Single and paired changes in a nanobody designed against a PemK/MazF family toxin

The target was a type II toxin-antitoxin system PemK/MazF family toxin from Hyphomicrobiales.

Target sequence: MICDFADIVVVPFPFTDQPITKRRPAMVFSSTEFNSETGQTVLAMITTAAAGNWPNDVEIVDTRSAGLDHQSFVRWKMFTLPNQLVLRKVGTLSEGDMNGLRRSTRSSFPACTT

Starting nanobody, numbered sequentially along the chain: EVQLVESGGGLVQPGGSLRLSCAASGSLSNIVGMAWYRQAPGKGRELVAGIIYYTILVYADSVKGRFTISRDNAKNTLYLQMNSLRPEDTAVYYCAFDKLNKEKEEIYRYWGQGTLVTVSS

A model of the two together, with the target as the first chain:
């Protein structure tokens, strides 16, 4: 499926030790135009508070708007998927969380001016 | 259907090196993970190293710095370079590919037959 910047999506997550399907949330970082033209979506991982220490994690304060059930952070562990591996949209970052994202983006990606 | 064939196992002295290969064939669309697992006698199968989404590398703590997972895109082959081998690395090593069924949102794991690695004097 084709999504937009700051959408919260579900992607497949391999290497479980169980036969059940595993999925995880991720945040879309690339624009709809980029995703449509390239057939690819650039994503940032979403992790819980118990995950290791990475610089500039962005706390998602409004987890309900993001479609998330528990405390979560956007982590600048980036990856790209074909659009067909993006399973579904579950939410979008709130306006308040967009402010935290923008601040972290400027710190983590010096070429970004927003 | 995915078919996986491992090779490169054998007997090696402690401190030695081996390179395992896993040749993949069949329907290779929607592969989301590629990994090496190992099973020592009397133990469960454990993840050794993996590649998620073609870019994210994961390693078991016991092999970090000694083993390197890689792939050859042109040949559909997954590799495991094993250096500084220890007797506790003795196991049958299995290749696994995780394939997504998008309609069911299910991941199916395909296994190879395994290749034995023995590390002993």
């Amino acid at each position: 499926m084709i999504c937009d910047f700051a959408d919260i999506v579900v992607v497949p997550f391999p290497f479980t030790d169980q036969p059940i399907t595993k999925r995880r949330p991720a945040m879309v970082f690339s624009s709809t135009e980029f995703n449509s033209e390239t057939g690819q979506t650039v994503l940032a991982m979403i992790t819980t508070a118990a995950a290791g220490n990475w610089p500039n994690d962005v706390e998602i304060v409004d987890t309900r708007s993001a479609g998330l059930d528990h405390q979560s952070f956007v982590r600048w562990k980036m990856f790209t998927l074909p659009n067909q591996l993006v399973l579904r949209k579950v939410g979008t970052l709130s306006e308040g969380d967009m402010n935290g994202l923008r601040r972290s983006t400027r710190s983590s990606f010096p070429a970004c001016t927003t | 259907e995915v078919q996986l064939v491992e090779s490169g196992g054998g007997l090696v002295q402690p401190g030695g090196s081996l390179r395992l290969s896993c040749a993949a064939s069949g329907s290779l669309s929607n592969i989301v993970g590629m990994a090496w697992y190992r099973q020592a006698p009397g133990k469960g199968r454990e993840l050794v190293a993996g590649i998620i989404y073609y870019t994210i590398l994961v390693y078991a703590d016991s092999v970090k710095g000694r083993f390197t997972i890689s792939r050859d895109n042109a040949k559909n082959t997954l590799y495991l370079q094993m250096n500084s081998l220890r007797p506790e690395d003795t196991a049958v090593y299995y290749c696994a590919f995780d394939k997504l069924n998008k309609e069911k949102e299910e991941i199916y794991r395909y296994w190879g037959q395994g290749t034995l690695v023995t590390v002993s004097s």

All structures and binding effects were computed rather than measured, and the predictions may be mistaken.

The first mutant carried Asn30Leu in CDR1, where the asparagine rested against Leu85 in a target helix. This variant was predicted to bind the target more avidly than the starting design. Leu30 reached both Gln84 and Leu85 of the target, and the binder's framework residue Leu47 gained contact with target Phe15. A nonpolar side chain probably suited the neighbouring leucine better than an amide did. The mutant became the current lead.

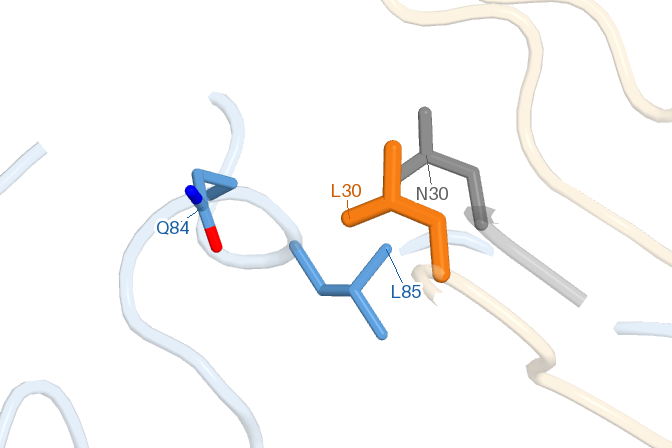
Asn30Leu beside target Gln84 and Leu85, with the old side chain in gray, the new one in orange and target residues in blue. Here and below, any dashes link polar atoms that lie close in one sampled model; the description keeps to bonds found in a majority of the models.

Tyr53Ser altered a CDR2 tyrosine that hydrogen-bonded to the backbone of target Pro12 and lay against Pro12, Phe79 and Leu81. Introducing it gave far looser predicted binding than the current lead. No reliable bound arrangement emerged. Serine retains a hydroxyl, but was presumably too short to reach the backbone or cover the hydrophobic strand residues.

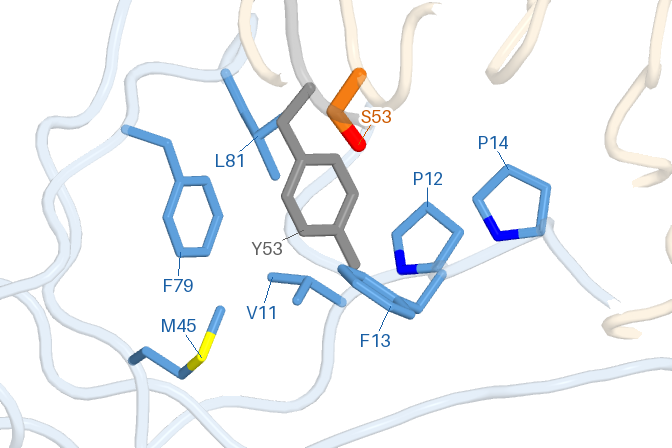
Tyr53Ser with target Pro12, Phe79 and Leu81.

Leu100Ile changed a CDR3 residue that touched target Pro12 and Leu85. With this change on the binder, computed affinity decreased relative to the current lead. Ile100 kept Pro12 but exchanged Leu85 for Leu87, while binder Glu105 gained packing against target Arg23. Branching closer to the backbone may have fitted this nonpolar patch less well.

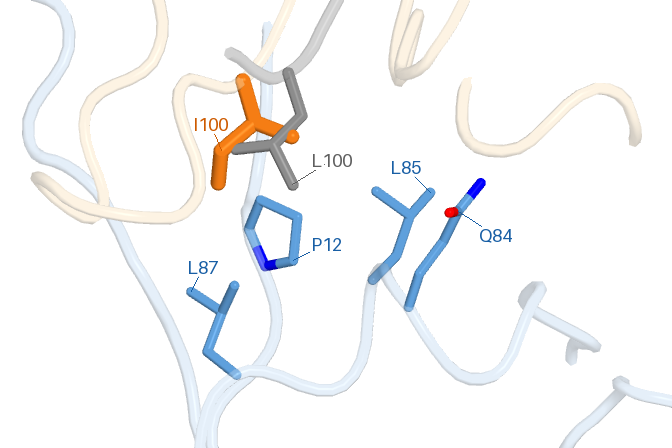
Leu100Ile with target Pro12, Leu85 and Leu87.

Ile56Gln and Lys102Arg were made together. Ile56 in CDR2 grazed target Met45, Lys77 and Phe79, and Lys102 in CDR3 leaned on target Gln84. The double mutant was expected to bind much less avidly than the current lead. Gln56 only brushed Lys77 and Phe79, and Arg102 hydrogen-bonded to the backbone of Gln84 and Val86. Binder Leu47 and Val58 both lost target Phe15, which may have outweighed the new bonds, although neither change could be blamed individually.

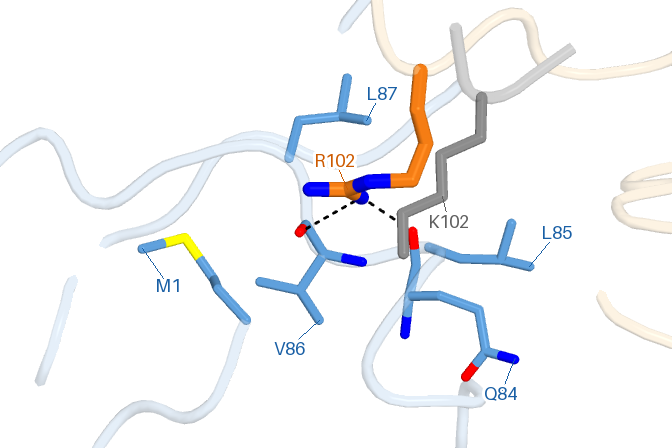
Lys102Arg with target Gln84, Leu85 and Val86.

Leu30Phe placed an aromatic ring where the leucine met target Gln84 and Leu85. The modelled result was looser binding than the current lead. Phe30 touched the same residues, but binder Leu47 lost target Phe15. The bulkier ring may have shifted the nanobody, suggesting that size mattered here as well as hydrophobicity.

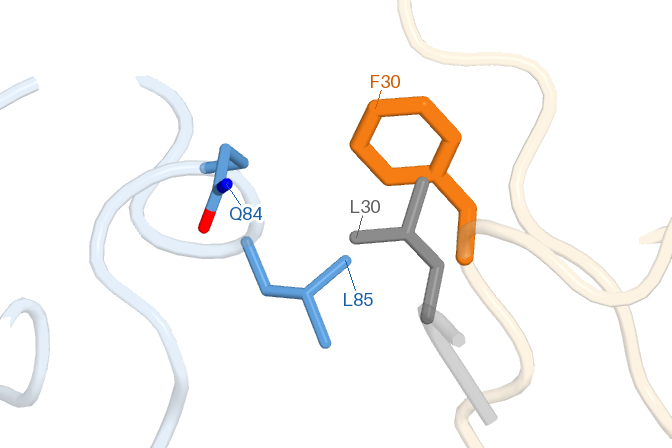
Leu30Phe with target Gln84 and Leu85.

Gly33Val in CDR1 was combined with Ile52Tyr in CDR2. Gly33 lay at the edge of contact with target Pro14 and Phe15, and Ile52 sat against the loop from Phe13 to Phe15. Predicted affinity fell far below that of the current lead, and the complex could not be modelled with confidence. Both changes added bulk beside the same loop, so either or both may have crowded it.

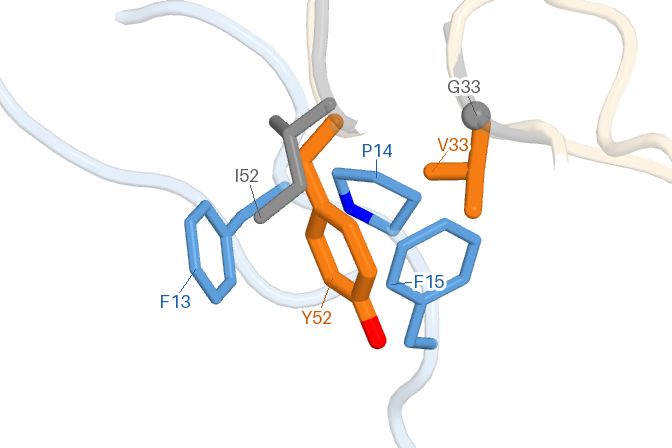
Ile52Tyr and Gly33Val, overlaid on the earlier design's pose, with target Phe13, Pro14 and Phe15.

Tyr53Arg put a long, charged side chain in place of the tyrosine that contacted target Pro12, Phe79 and Leu81. The variant was likely, by the computation, to bind far less avidly than the current lead. Its position on the target was uncertain. Arginine can donate hydrogen bonds, but its charge was probably ill suited to these nonpolar surroundings.

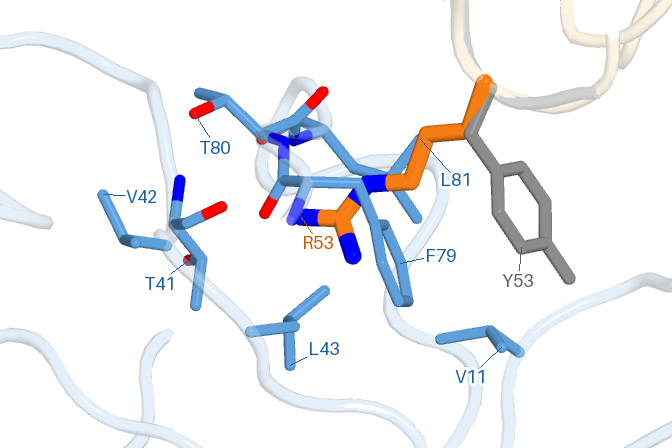
Tyr53Arg, overlaid on the earlier design's pose, with target Val11, Phe79 and Leu81.

Gly33Ser and Tyr53Phe changed both the glycine near target Pro14 and Phe15 and the tyrosine bonded to the target Pro12 backbone. Introducing the pair produced much looser predicted binding than the current lead, with no dependable model of the complex. Phenylalanine preserved the ring but lacked the hydroxyl, while serine added a side chain close to the target loop. The cost of the missing hydroxyl could not be separated from that of possible crowding.

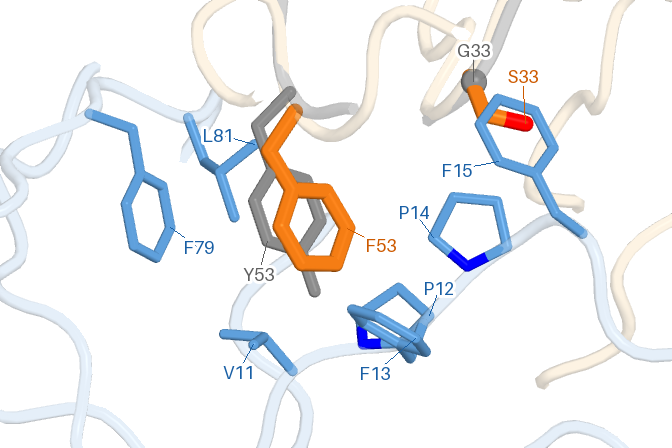
Tyr53Phe and Gly33Ser, overlaid on the earlier design's pose, with target Pro12, Pro14, Phe15, Phe79 and Leu81.

Tyr53Gln substituted a neutral amide for the ring lying against target Pro12, Phe79 and Leu81. Computed affinity dropped sharply relative to the current lead, and no convincing binding mode was found. As with serine and arginine, the ability to form hydrogen bonds apparently did not make up for the loss of a rigid aromatic surface.

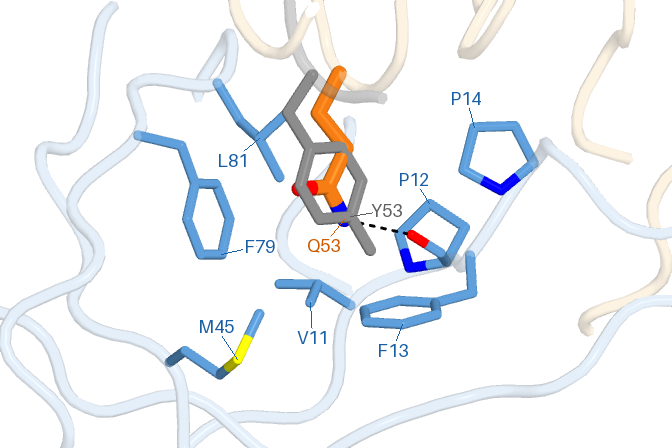
Tyr53Gln with target Pro12, Phe79 and Leu81.

Leu30Ser shortened the side chain that touched target Gln84 and Leu85. This mutant was predicted to bind much less avidly than the current lead. Ser30 made only glancing contact with Leu85, and binder Leu47, Ile52 and Leu100 lost target Phe15, Phe13 and Leu85, respectively. A small polar residue seemingly gave too little support against the helix, loosening other parts of the interface.

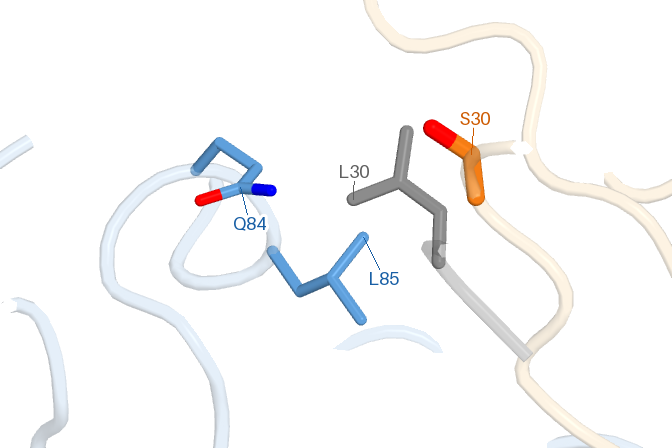
Leu30Ser with target Gln84 and Leu85.

Asp98Gly removed a CDR3 side chain that lay against target Pro14 and Phe15 and hydrogen-bonded to the Phe15 backbone. It gave far looser modelled binding than the current lead. Gly98 made no persistent contact. Binder Ile107 gained target Pro14, but Leu30 lost target Leu85 and Val58 lost target Phe15. The aspartate had probably helped hold the target loop in place.

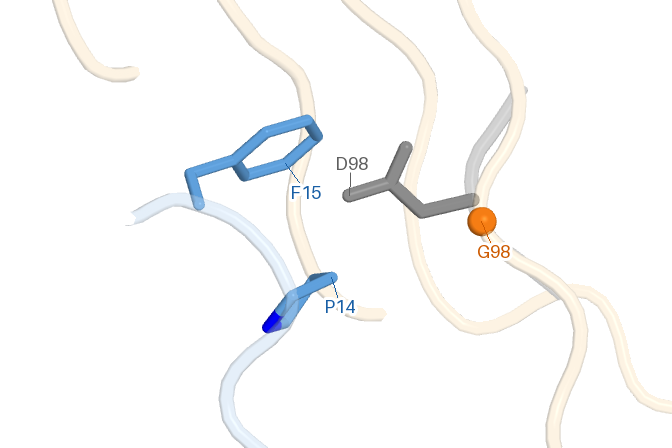
Asp98Gly with target Pro14 and Phe15.

Asp98Leu replaced the same aspartate, bonded to the target Phe15 backbone, with a nonpolar residue of similar size. Predicted affinity decreased greatly relative to the current lead. Leu98 touched target Thr16 instead. Binder Tyr53, Glu105 and Ile107 picked up contacts, while Val58 lost target Phe15 and Lys102 lost target Gln84. Taken with the glycine mutant, this suggested that the position needed a hydrogen-bond acceptor, for which bulk was no substitute.

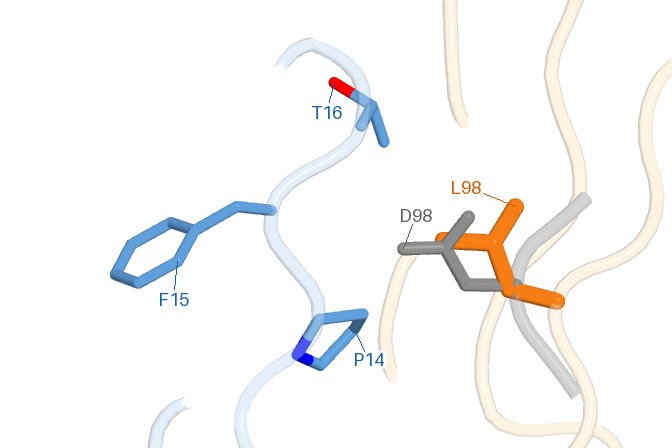
Asp98Leu with target Pro14, Phe15 and Thr16.

Leu30Ala and Ile52Ala trimmed the residues facing target Gln84 and Leu85 and the target loop from Phe13 to Phe15, respectively. The variant was expected to bind less avidly than the current lead. Ala30 merely skimmed Leu85, and Ala52 retained Pro14 and Phe15 but not Phe13. Binder Arg109 gained target Phe15, whereas Val32 lost Pro14 and Val58 lost Phe15. Reduced hydrophobic burial was a plausible cause, though the share of each change was unknown.

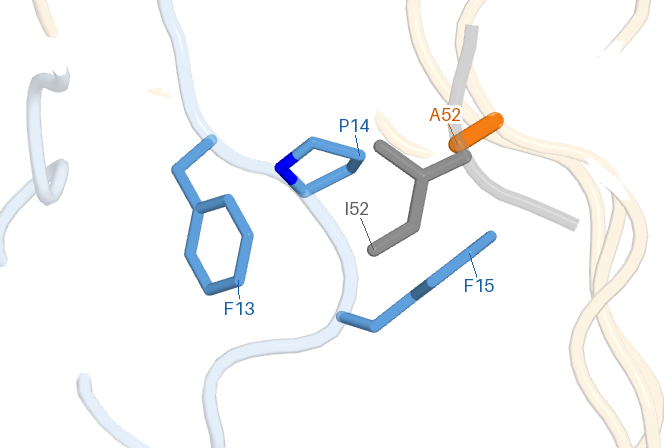
Ile52Ala with target Phe13, Pro14 and Phe15.

Tyr54Gly in CDR2 was paired with Glu106Ala in CDR3. Tyr54 had no consistent contact with the target, and Glu106 only grazed target Thr21. Introducing both gave tighter predicted binding than the current lead. Gly54 likewise stayed clear of the target and Ala106 still grazed Thr21, so the contacts did not explain the gain, and neither change could be credited alone. Both were carried forward with Leu30 as the current lead.

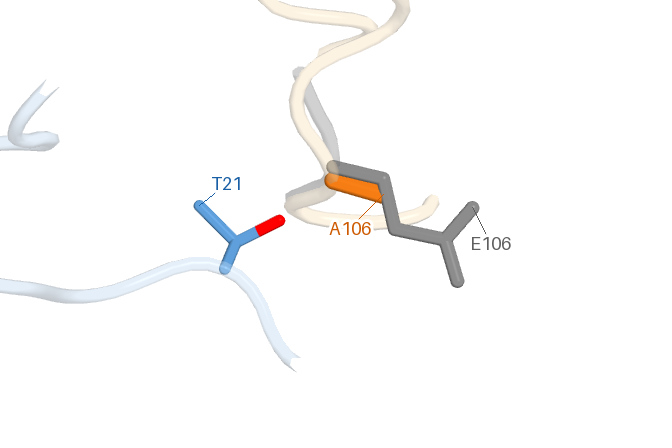
Glu106Ala with target Thr21.

Ala35Ile enlarged a binder residue at the end of CDR1 that touched target Phe15. Computed affinity was far lower than that of the current lead. Ile35 still met Phe15, but binder Asp98 no longer packed against it. The larger side chain probably intruded on the space occupied by the target's ring.

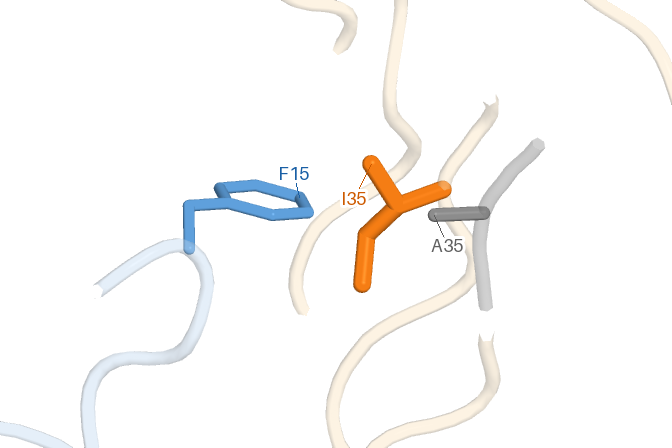
Ala35Ile with target Phe15.

Ile107Val shortened a CDR3 residue that, in the current lead, rested on target Thr21 and hydrogen-bonded to it through its own backbone. The variant was predicted to bind about as well as the current lead. Val107 gave up Thr21 and lightly touched target Pro12, while binder Val32 gained target Phe13. The Thr21 interaction therefore appeared replaceable. The change was not kept.

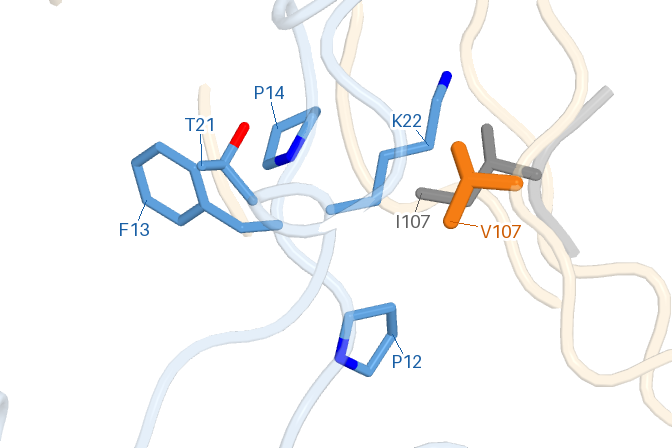
Ile107Val with target Pro12, Thr21 and Lys22.

Gly50Ser added a side chain at a CDR2 position that lay just within reach of target Phe15. The predicted effect was much looser binding than the current lead, and no trustworthy complex was obtained. Even a small polar group may have been too much in the space beside the phenylalanine ring.

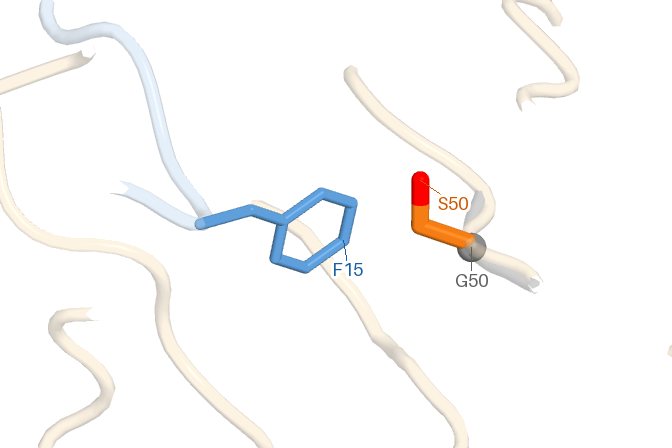
Gly50Ser, overlaid on the earlier design's pose, with target Phe15.

Ile107Pro placed a cyclic residue where the isoleucine packed against and hydrogen-bonded to target Thr21. With this change, computed affinity increased relative to the current lead. Pro107 lay against target Pro12 and Lys22. Binder Val32 gained target Phe13 and Leu100 gained Pro12 and Leu87, although Tyr53 lost its packing on Pro12 and Arg109 its hydrogen bond to the Thr16 backbone. Since valine had been neutral, proline's shape or its restraint of CDR3 was a likelier reason than smaller size. This mutant became the current lead.

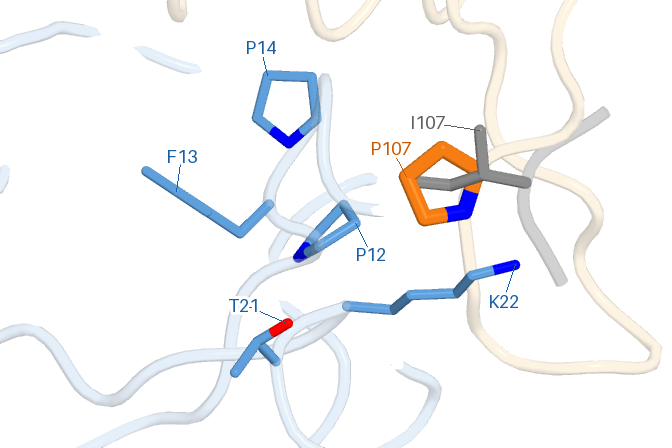
Ile107Pro with target Pro12, Thr21 and Lys22.

Tyr53Met was combined with Ala106Gly. Tyr53 hydrogen-bonded to the target Pro12 backbone and touched Phe79 and Leu81, while Ala106 now contacted target Lys22. The double mutant was predicted to bind far less avidly than the current lead and could not be placed reliably on the target. Methionine lacked both ring and hydroxyl, which fitted the other results at position 53, but added CDR3 flexibility from the glycine may also have contributed.

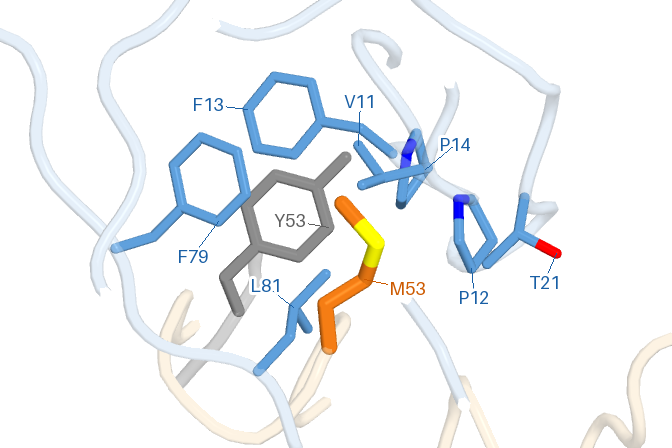
Tyr53Met with target Pro12, Phe79 and Leu81.

The best design overall carried Asn30Leu, Tyr54Gly, Glu106Ala and Ile107Pro. It was predicted to bind far better than the starting nanobody, and its interface was modelled with confidence.

Final sequence: EVQLVESGGGLVQPGGSLRLSCAASGSLSLIVGMAWYRQAPGKGRELVAGIIYGTILVYADSVKGRFTISRDNAKNTLYLQMNSLRPEDTAVYYCAFDKLNKEKEAPYRYWGQGTLVTVSS

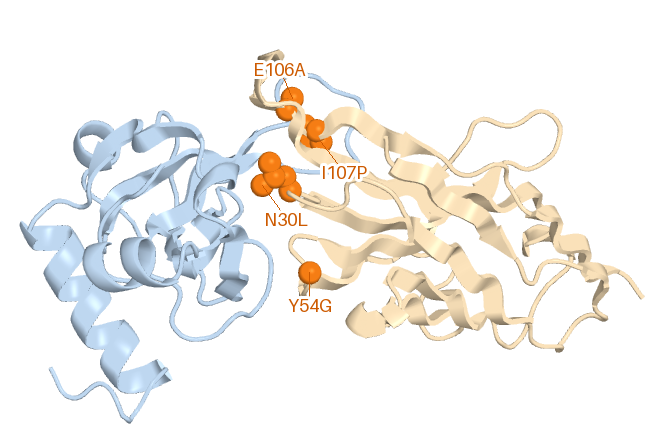
The final complex, with the target in pale blue, the binder in pale orange and side chains that differ from the start as orange spheres.

The predictions favored a binder that closely enclosed the target segment from Pro12 to Phe15. Target Phe15 was surrounded by binder Ala35, Leu47, Ile52, Val58, Asp98 and Arg109, and the models preferred alanine at 35 and glycine at 50 to the larger residues tried. Enlarging positions 33 and 52 was also disfavored, though only in paired changes. Two side chains appeared to be anchors, each combining packing with a hydrogen bond to the target backbone: Tyr53, which bonded to Pro12 and covered Phe79 and Leu81, and Asp98, which bonded to Phe15.

Around target Leu85, the predictions favored medium-sized aliphatic side chains, with leucine at both 30 and 100. Proline was preferred at 107, against target Pro12 and Lys22, and Gly54 and Ala106 were favored as a pair. In the final model, binder Glu105 and Arg109 formed salt bridges with target Arg88 and Asp17, respectively, but neither position was varied. The changes to avoid, on these predictions, were replacing Tyr53 or Asp98, adding bulk around target Phe15, and putting a small, polar or aromatic residue at position 30.